# Mutating a minibinder against the UPF0235 protein C15orf40 homolog

The target was the UPF0235 protein C15orf40 homolog from Muroidea.

Target sequence: MPKKAGATSKGKNQTKEPETPPPPTGPVATDSKGFVTIAIHAKPGSKQNAVTDLNTEAVGVAIAAPPSEGEANAELCRYLSKVLDLRKSDVVLDKGGKSREKVVKLLASTTPEEVLEKLRTEAEKK

Starting binder sequence: QRISAEEYYDILEENGIPYWYGEDDDESLAEYERELRLFERVMRRYERYLDRNARRHYEAYERYLRRQIRRLRRR

In silico complex, binder last:
């Protein structure tokens, strides 16, 4: 009596998760629409604009403007446009207009890695 | 024992003072009066320790609140 080994069929009824974990999220990420975003911890009323910290949750930014009449929000975006070498129109405040916890969105073609490098370089300036 | 502007804003944040202010505010007279009372109460113990920069920000916010109150009381 010959015995036939049955062919194993592979069903496609279970998706397998990737074996590598996703990269850790940092303060500079890509949103669901593909724009680069920067989580900001804003420090208004400083004497000078500066990138003060690069934490896993946020980029600390000292802002040389008071938190009044949108001045700090506008100065933040202007400062970041200079730091990132982008047009002012490509740097927009996405969230946190009345909060020190803000999200800035970049409308230009860039990557989180390029943005982080420029922020790190600025944090090292004196 | 000087309080920097960063520490000043931390104090305001911790006490729920709405220090992000400006042209899109639609607060009532009663709300501004309540905010001024809260601000003065919180800052009474810290005022004399503010450094020069922090004091400028403290005074600017007090002036803003008093100006809004005068505006809303004006006939």
């Amino acid at each position: 009596m010959p015995k036939k080994a049955g062919a194993t069929s592979k069903g496609k009824n279970q998706t397998k998760e990737p074996e590598t974990p996703p990269p850790p999220t940092g303060p500079v990420a890509t949103d669901s629409k593909g724009f680069v975003t920067i989580a900001i911890h804003a420090k208004p009323g400083s004497k000078q604009n500066a990138v003060t910290d690069l934490n896993t949750e946020a980029v600390g930014v000292a802002i040389a403007a008071p938190p009044s009449e949108g001045e700090a929000n506008a100065e933040l975006c202007r400062y970041l446009s200079k730091v990132l070498d982008l047009r002012k129109s490509d740097v927009v405040l996405d969230k946190g207009g009345k909060s020190r916890e803000k999200v800035v969105k970049l409308l230009a073609s860039t990557t989180p890695e390029e943005v982080l490098e420029k922020l790190r370089t600025e944090a090292e300036k004196k | 024992q000087r309080i920097s502007a960063e520490e000043y804003y931390d104090i305001l944040e911790e006490n729920g003072i709405p220090y992000w202010y400006g042209e899109d505010d639609d607060e009532s007279l009663a709300e501004y009066e309540r905010e001024l009372r809260l601000f003065e109460r919180v800052m009474r113990r810290y005022e004399r320790y503010l450094d020069r920069n922090a004091r400028r920000h403290y005074e600017a916010y007090e002036r803003y609140l008093r100006r809004q109150i005068r505006r809303l009381r004006r006939r």

All structures and binding outcomes described here were predicted computationally, not measured.

## Trial 1: E6A+E23A+D24N

In the starting binder, the first parent, E6 in helix 1 formed a salt bridge with target K43. In the binder's loop, E23 grazed target E69 and D24 paired with target K98. Predicted binding was essentially unchanged, and the parent was kept. Both salt bridges disappeared while binder A5 and Y9 settled against target G45, suggesting that these charge pairs were dispensable or easily compensated.

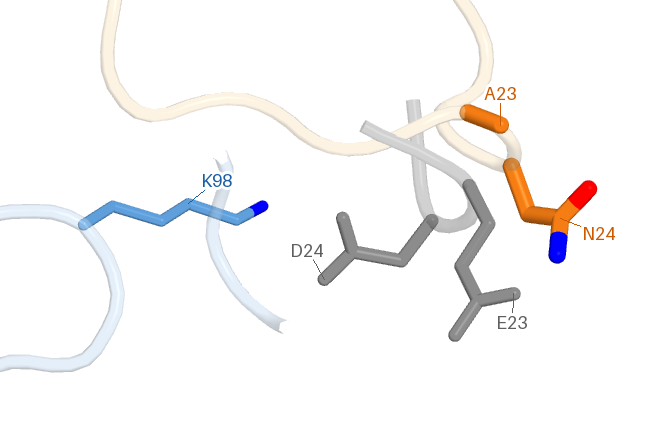
E23A+D24N near target K98, with old side chains in gray, new ones in orange and target residues in blue. Dashes in these pictures mark polar contacts in a single prediction; the text follows the consensus of the predictions, so the two can differ.

## Trial 2: E6L+Y19K+E23P+N53T

Alongside mutations at E6 and E23, this trial replaced loop residue Y19, which rested on target P67, and helix 3 residue N53, which hydrogen-bonded to the target's G45 backbone and touched its K47. Predicted affinity fell sharply, so the parent stayed. The variant had no reliable placement on the target. Losing the aromatic ring against proline may have contributed, but no mutation was isolated.

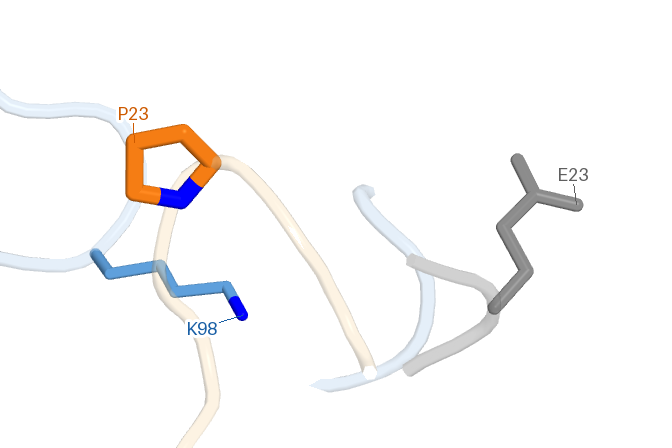
E23P near target K98, with the variant overlaid on the parent's pose.

## Trial 3: A5L+E6K+Y19R+E23L

Binder A5 and E23 only brushed target G45 and E69, respectively, while E6 paired with target K43 and Y19 lay against target P67. The set was predicted to impair binding severely and was dropped. No dependable complex emerged. Plausible causes included the missing tyrosine ring and a new positive charge near target K43.

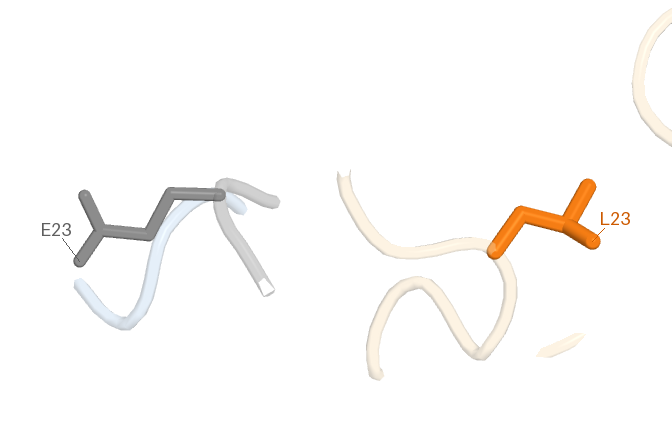
E23L, with the variant superimposed on the parent's pose.

## Trial 4: Y9M

Y9, in binder helix 1, lay against target P44 and P67. With methionine there, predicted binding was reduced, and tyrosine was retained. M9 touched target P44 and R100 but not P67. Binder E6 and W20 gained contacts, while E13, N53 and H57 lost some. A flexible chain probably spanned the two prolines less well than a broad, flat ring.

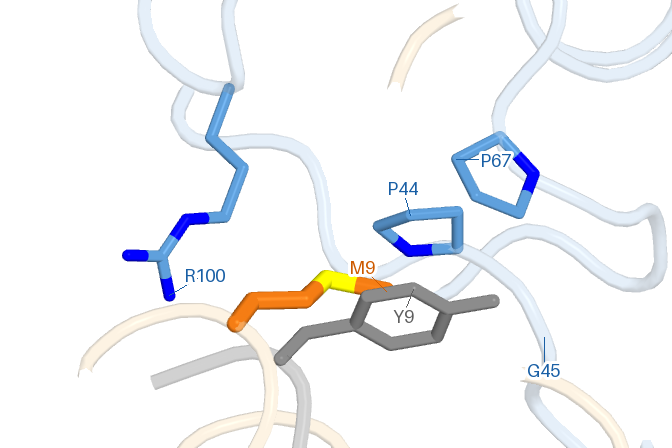
Y9M among target P44, G45, P67 and R100.

## Trial 5: E13A

Binder E13, further along helix 1, leaned on target R100. Trimming it to alanine caused a large fall in predicted affinity, and the parent stood. The binder could no longer be placed with confidence. Glutamate likely supplied both the reach to meet the arginine and a complementary charge.

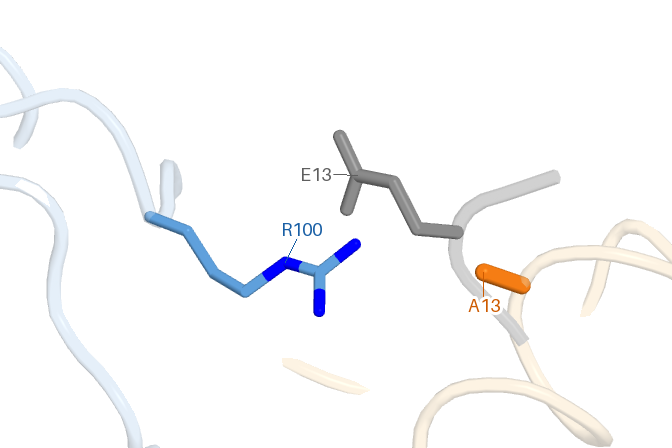
E13A beside target R100.

## Trial 6: E23P

Binder loop residue E23 made only glancing contact with target E69. Proline left predicted binding about the same and was not adopted here. P23 sat against target E69, as did binder Y64, but hydrogen bonds from binder Y21 to target P67 and from binder H57 to target G45 were lost. The gains and losses may have cancelled.

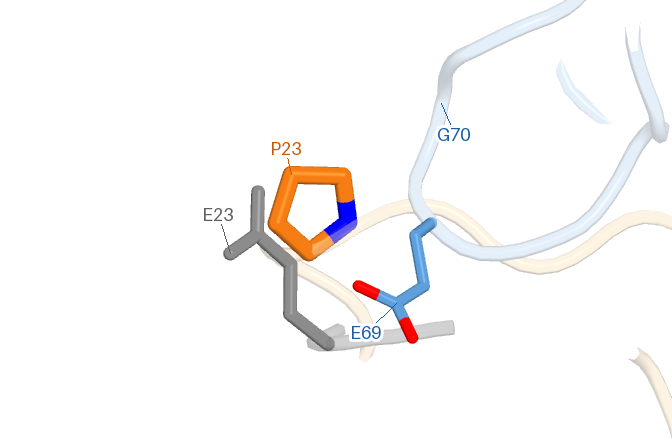
E23P beside target E69 and G70.

## Trial 7: E13W+Y21L+N53T+H57N

Binder E13 touched target R100, while Y21 in the loop made backbone hydrogen bonds with target P67 and E69 and contacted S68 between them. From helix 3, N53 and H57 both bonded to the target's G45 backbone. Predicted binding was greatly reduced, and the set was discarded. With no trustworthy pose the cause was unclear, although trial 5 suggested that losing E13 could have sufficed.

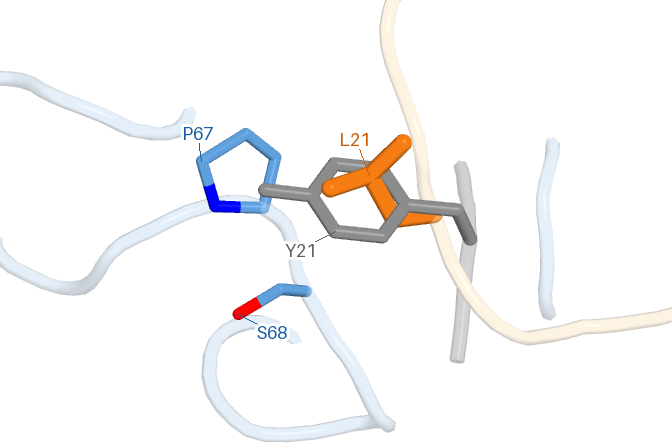
Y21L next to target P67 and S68.

## Trial 8: E6D+E13T+Y19R

Binder E6, E13 and Y19 contacted target K43, R100 and P67, respectively. Predicted affinity dropped steeply, leaving the parent in place. The bound arrangement was uncertain. Threonine removed a negative charge near target R100 and arginine added a positive one, which probably suited that basic patch poorly.

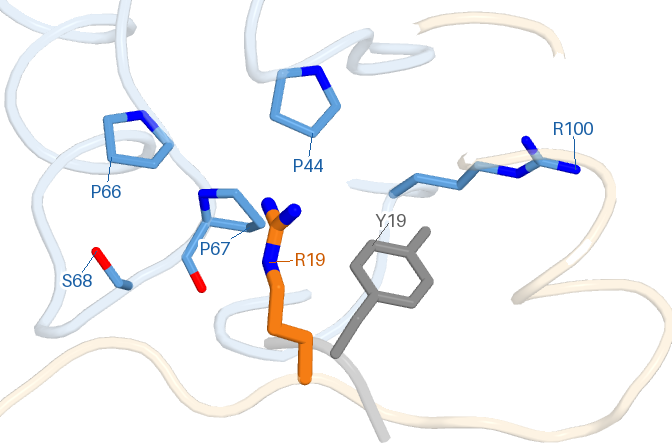
Y19R overlaid on the parent's pose, with target P44, P66, P67, S68 and R100.

## Trial 9: Y9L

Leucine replaced the binder tyrosine that spanned target P44 and P67. This was predicted to impair binding heavily and was not kept. No convincing pose was found. Together with Y9M, the result suggested that hydrophobicity alone was insufficient, and that short, branched leucine imitated the ring even less well than methionine.

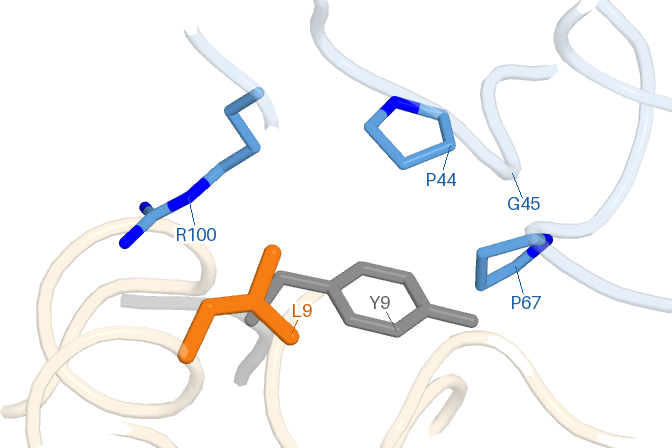
Y9L among target P44, G45, P67 and R100.

## Trial 10: W20E+G22D+N53E

W20, in the binder loop, nestled among target A42, P44, P67, A72, K98, S99, R100 and K102. Binder G22 skimmed target E69, and N53 met target G45 and K47. A large reduction in predicted binding followed, and the parent remained. The variant had no well-defined position. Glutamate probably could not fill the tryptophan's pocket, and extra acid near target E69 may have added repulsion.

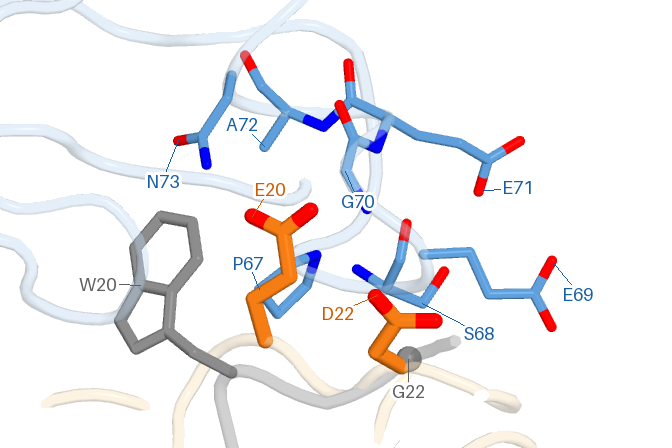
W20E+G22D superimposed on the parent's pose, beside target residues P67 through N73.

## Trial 11: Y9F+W20Y+Y21N+G22Y

These mutations altered binder Y9 on the target prolines, W20 in its pocket, and Y21 and G22 along the target's P67 to E69 stretch. Predicted affinity fell far below that of the parent, which was retained. No reliable contacts were available to explain why. A smaller ring at position 20 or the loss of glycine's backbone freedom could have unsettled the loop.

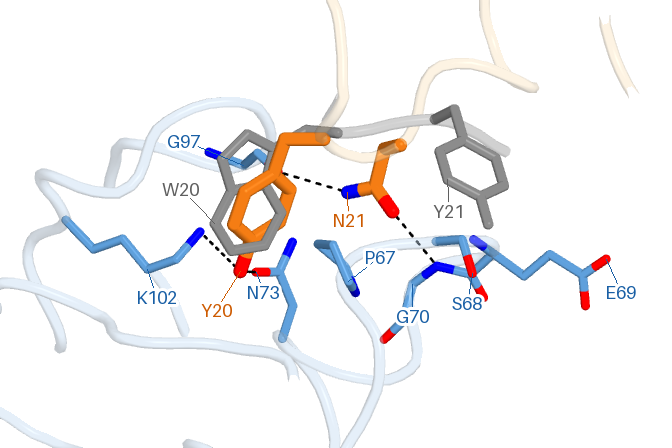
W20Y+Y21N with target P67, S68, E69, G70, N73, G97 and K102.

## Trial 12: A60R

A60, in binder helix 3, had no lasting contact with the target. Arginine greatly improved predicted binding, and this variant became the parent. R60 lay along target P66 and formed a salt bridge with target E71, while binder W20 picked up contact with target S68 and a hydrogen bond to target N73. Arginine apparently crossed a gap that alanine could not, covering the proline with its hydrocarbon stem and meeting the acid with its charged tip.

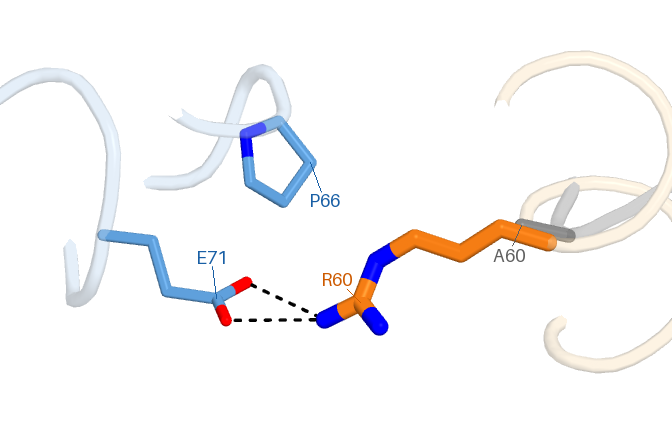
A60R with target P66 and E71.

## Trial 13: A5K+Y19Q+R60Q

In the new parent, A5 grazed target G45, Y19 rested on target P67 and R100, and R60 engaged target P66 and E71. Predicted binding was much reduced, so the A60R parent was kept. The complex could not be modelled reliably. Neutral glutamine could not preserve the salt bridge at position 60, a likely cost, though the other mutations may also have mattered.

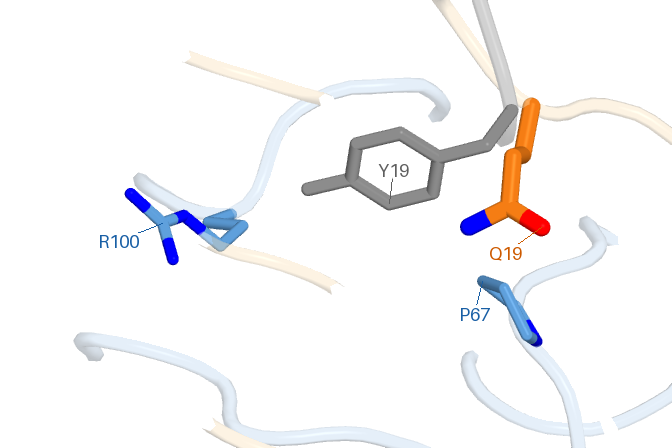
Y19Q overlaid on the parent's pose, near target P67 and R100.

## Trial 14: D10E+E13D+Y19R+D25H

Binder D10 and E13 both formed salt bridges with target R100, which binder Y19 also touched, and D25 paired with target K98. The combination was predicted to impair binding strongly and was set aside. No credible pose remained. The acid swaps conserved charge but changed reach, so together with Y19R they may have disrupted the cradle around target R100.

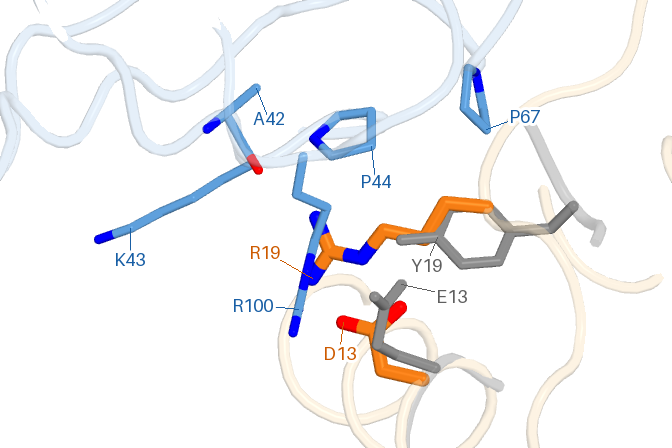
Y19R+E13D placed on the parent's pose, with target A42, K43, P44, P67 and R100.

## Trial 15: I17V+E23P+N53R

In the binder loop, I17 made no persistent target contact and E23 brushed target E69 and G70. Binder N53 bonded to the target's G45 backbone and touched its K47. Predicted affinity rose, and all three mutations entered the parent.

R53 kept the asparagine's contacts and added a hydrogen bond to the backbone of target S46, while V17 and P23 had no steady partners. Among other shifts, binder Y19 gained a hydrogen bond to target R100, and E6 traded target K43 for S46. Arginine's ability to donate hydrogen bonds to neighboring carbonyls was a plausible reason for the gain, but N53R was not tested alone.

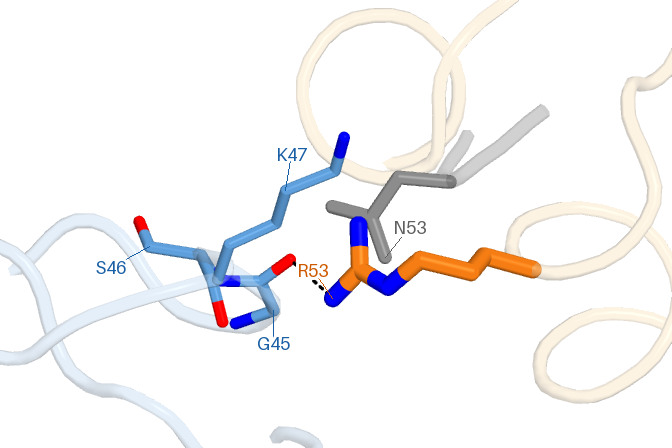
N53R beside target G45, S46 and K47.

## Trial 16: E6K+Y9F+R60V

Binder E6 now touched target S46, Y9 covered target P44, G45 and P67, and R60 paired with target E71. Predicted affinity fell a long way, and the parent was retained. F9 preserved the ring's packing, but K6 held no stable contact and V60 only skimmed target S68. Loss of the E71 salt bridge was a likely cause, consistent with trial 12, though the charge reversal and missing hydroxyl could have contributed.

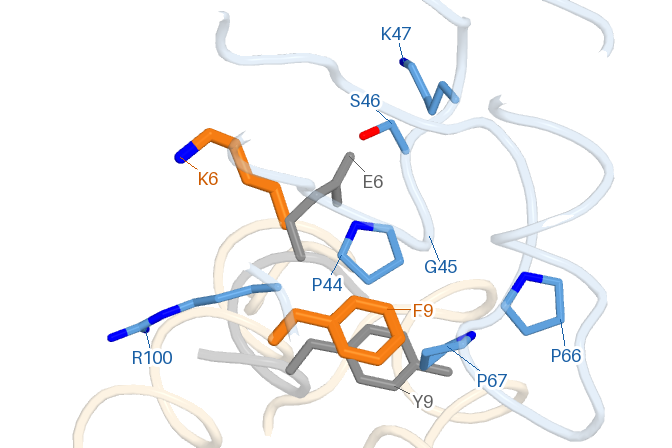
Y9F+E6K with target P44, G45, S46, K47, P66, P67 and R100.

## Trial 17: P18N+Y64M+Q68R+R74N

P18 sat in the binder loop and Y64, Q68 and R74 in helix 3, none in sustained contact with the target. Predicted binding was improved, and all four mutations were carried forward.

M64 pressed against target E69 and R68 formed a salt bridge with it, while N18 and N74 made no consistent contact. Binder R60 regained target P66, although Y21 lost its backbone bond to target P67 and its contact with target S68. Engaging E69 from helix 3 probably outweighed those losses, but the individual contributions were not separated.

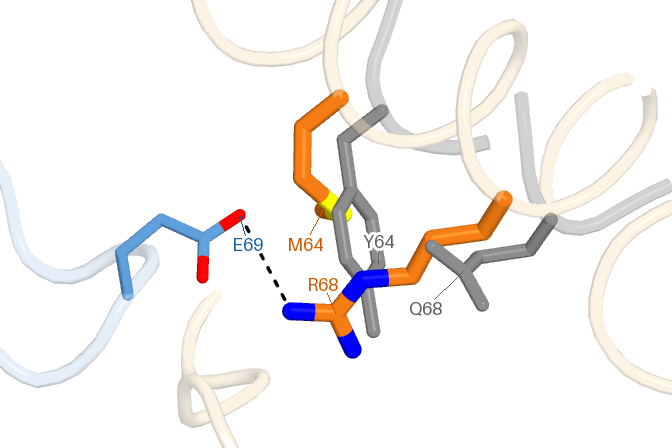
Q68R+Y64M around target E69.

## The resulting design

The best design overall came from trial 17 and carried I17V+P18N+E23P+N53R+A60R+Y64M+Q68R+R74N. Its predicted binding was greatly improved over the start, and its interface was modelled with confidence.

Final binder sequence: QRISAEEYYDILEENGVNYWYGPDDDESLAEYERELRLFERVMRRYERYLDRRARRHYERYERMLRRRIRRLRNR

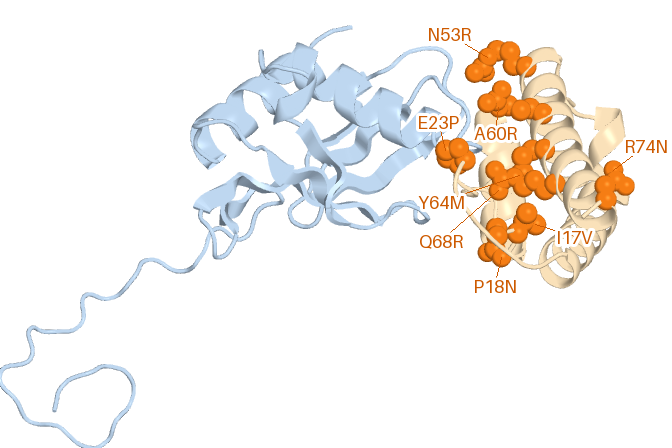
The whole final complex, with the target in pale blue, the binder in pale orange and side chains that differ from the start as orange spheres.

## What this target wants from a binder

The predictions favored aromatic side chains against the target's proline-bearing loops. Binder Y9 covered target P44, G45 and P67, Y19 met target P67 and R100, and W20 sat among target P67, A72, K98, S99, R100 and K102. The evidence was clearest for Y9, since Y19 and W20 were only changed alongside other residues.

They also favored matching charges locally. Acidic binder residues faced the basic patch, with D10 and E13 at target R100 and D25 and E27 at target K98. Helix 3 did well with long, basic side chains: R60 reached target E71, R67 and R68 paired with target E69, and R53 bonded to the target's G45 and S46 backbone. Binder M64 and the Y21 backbone also held target E69. Only A60R was shown to improve predicted binding on its own.

The changes most clearly disfavored were methionine or leucine at binder position 9 and alanine at 13. Every combination that replaced Y19, W20 or R60 also sharply reduced predicted binding, so those are best preserved. The starting salt bridges from binder E6 and D24 appeared expendable, and position 23 tolerated alanine or proline.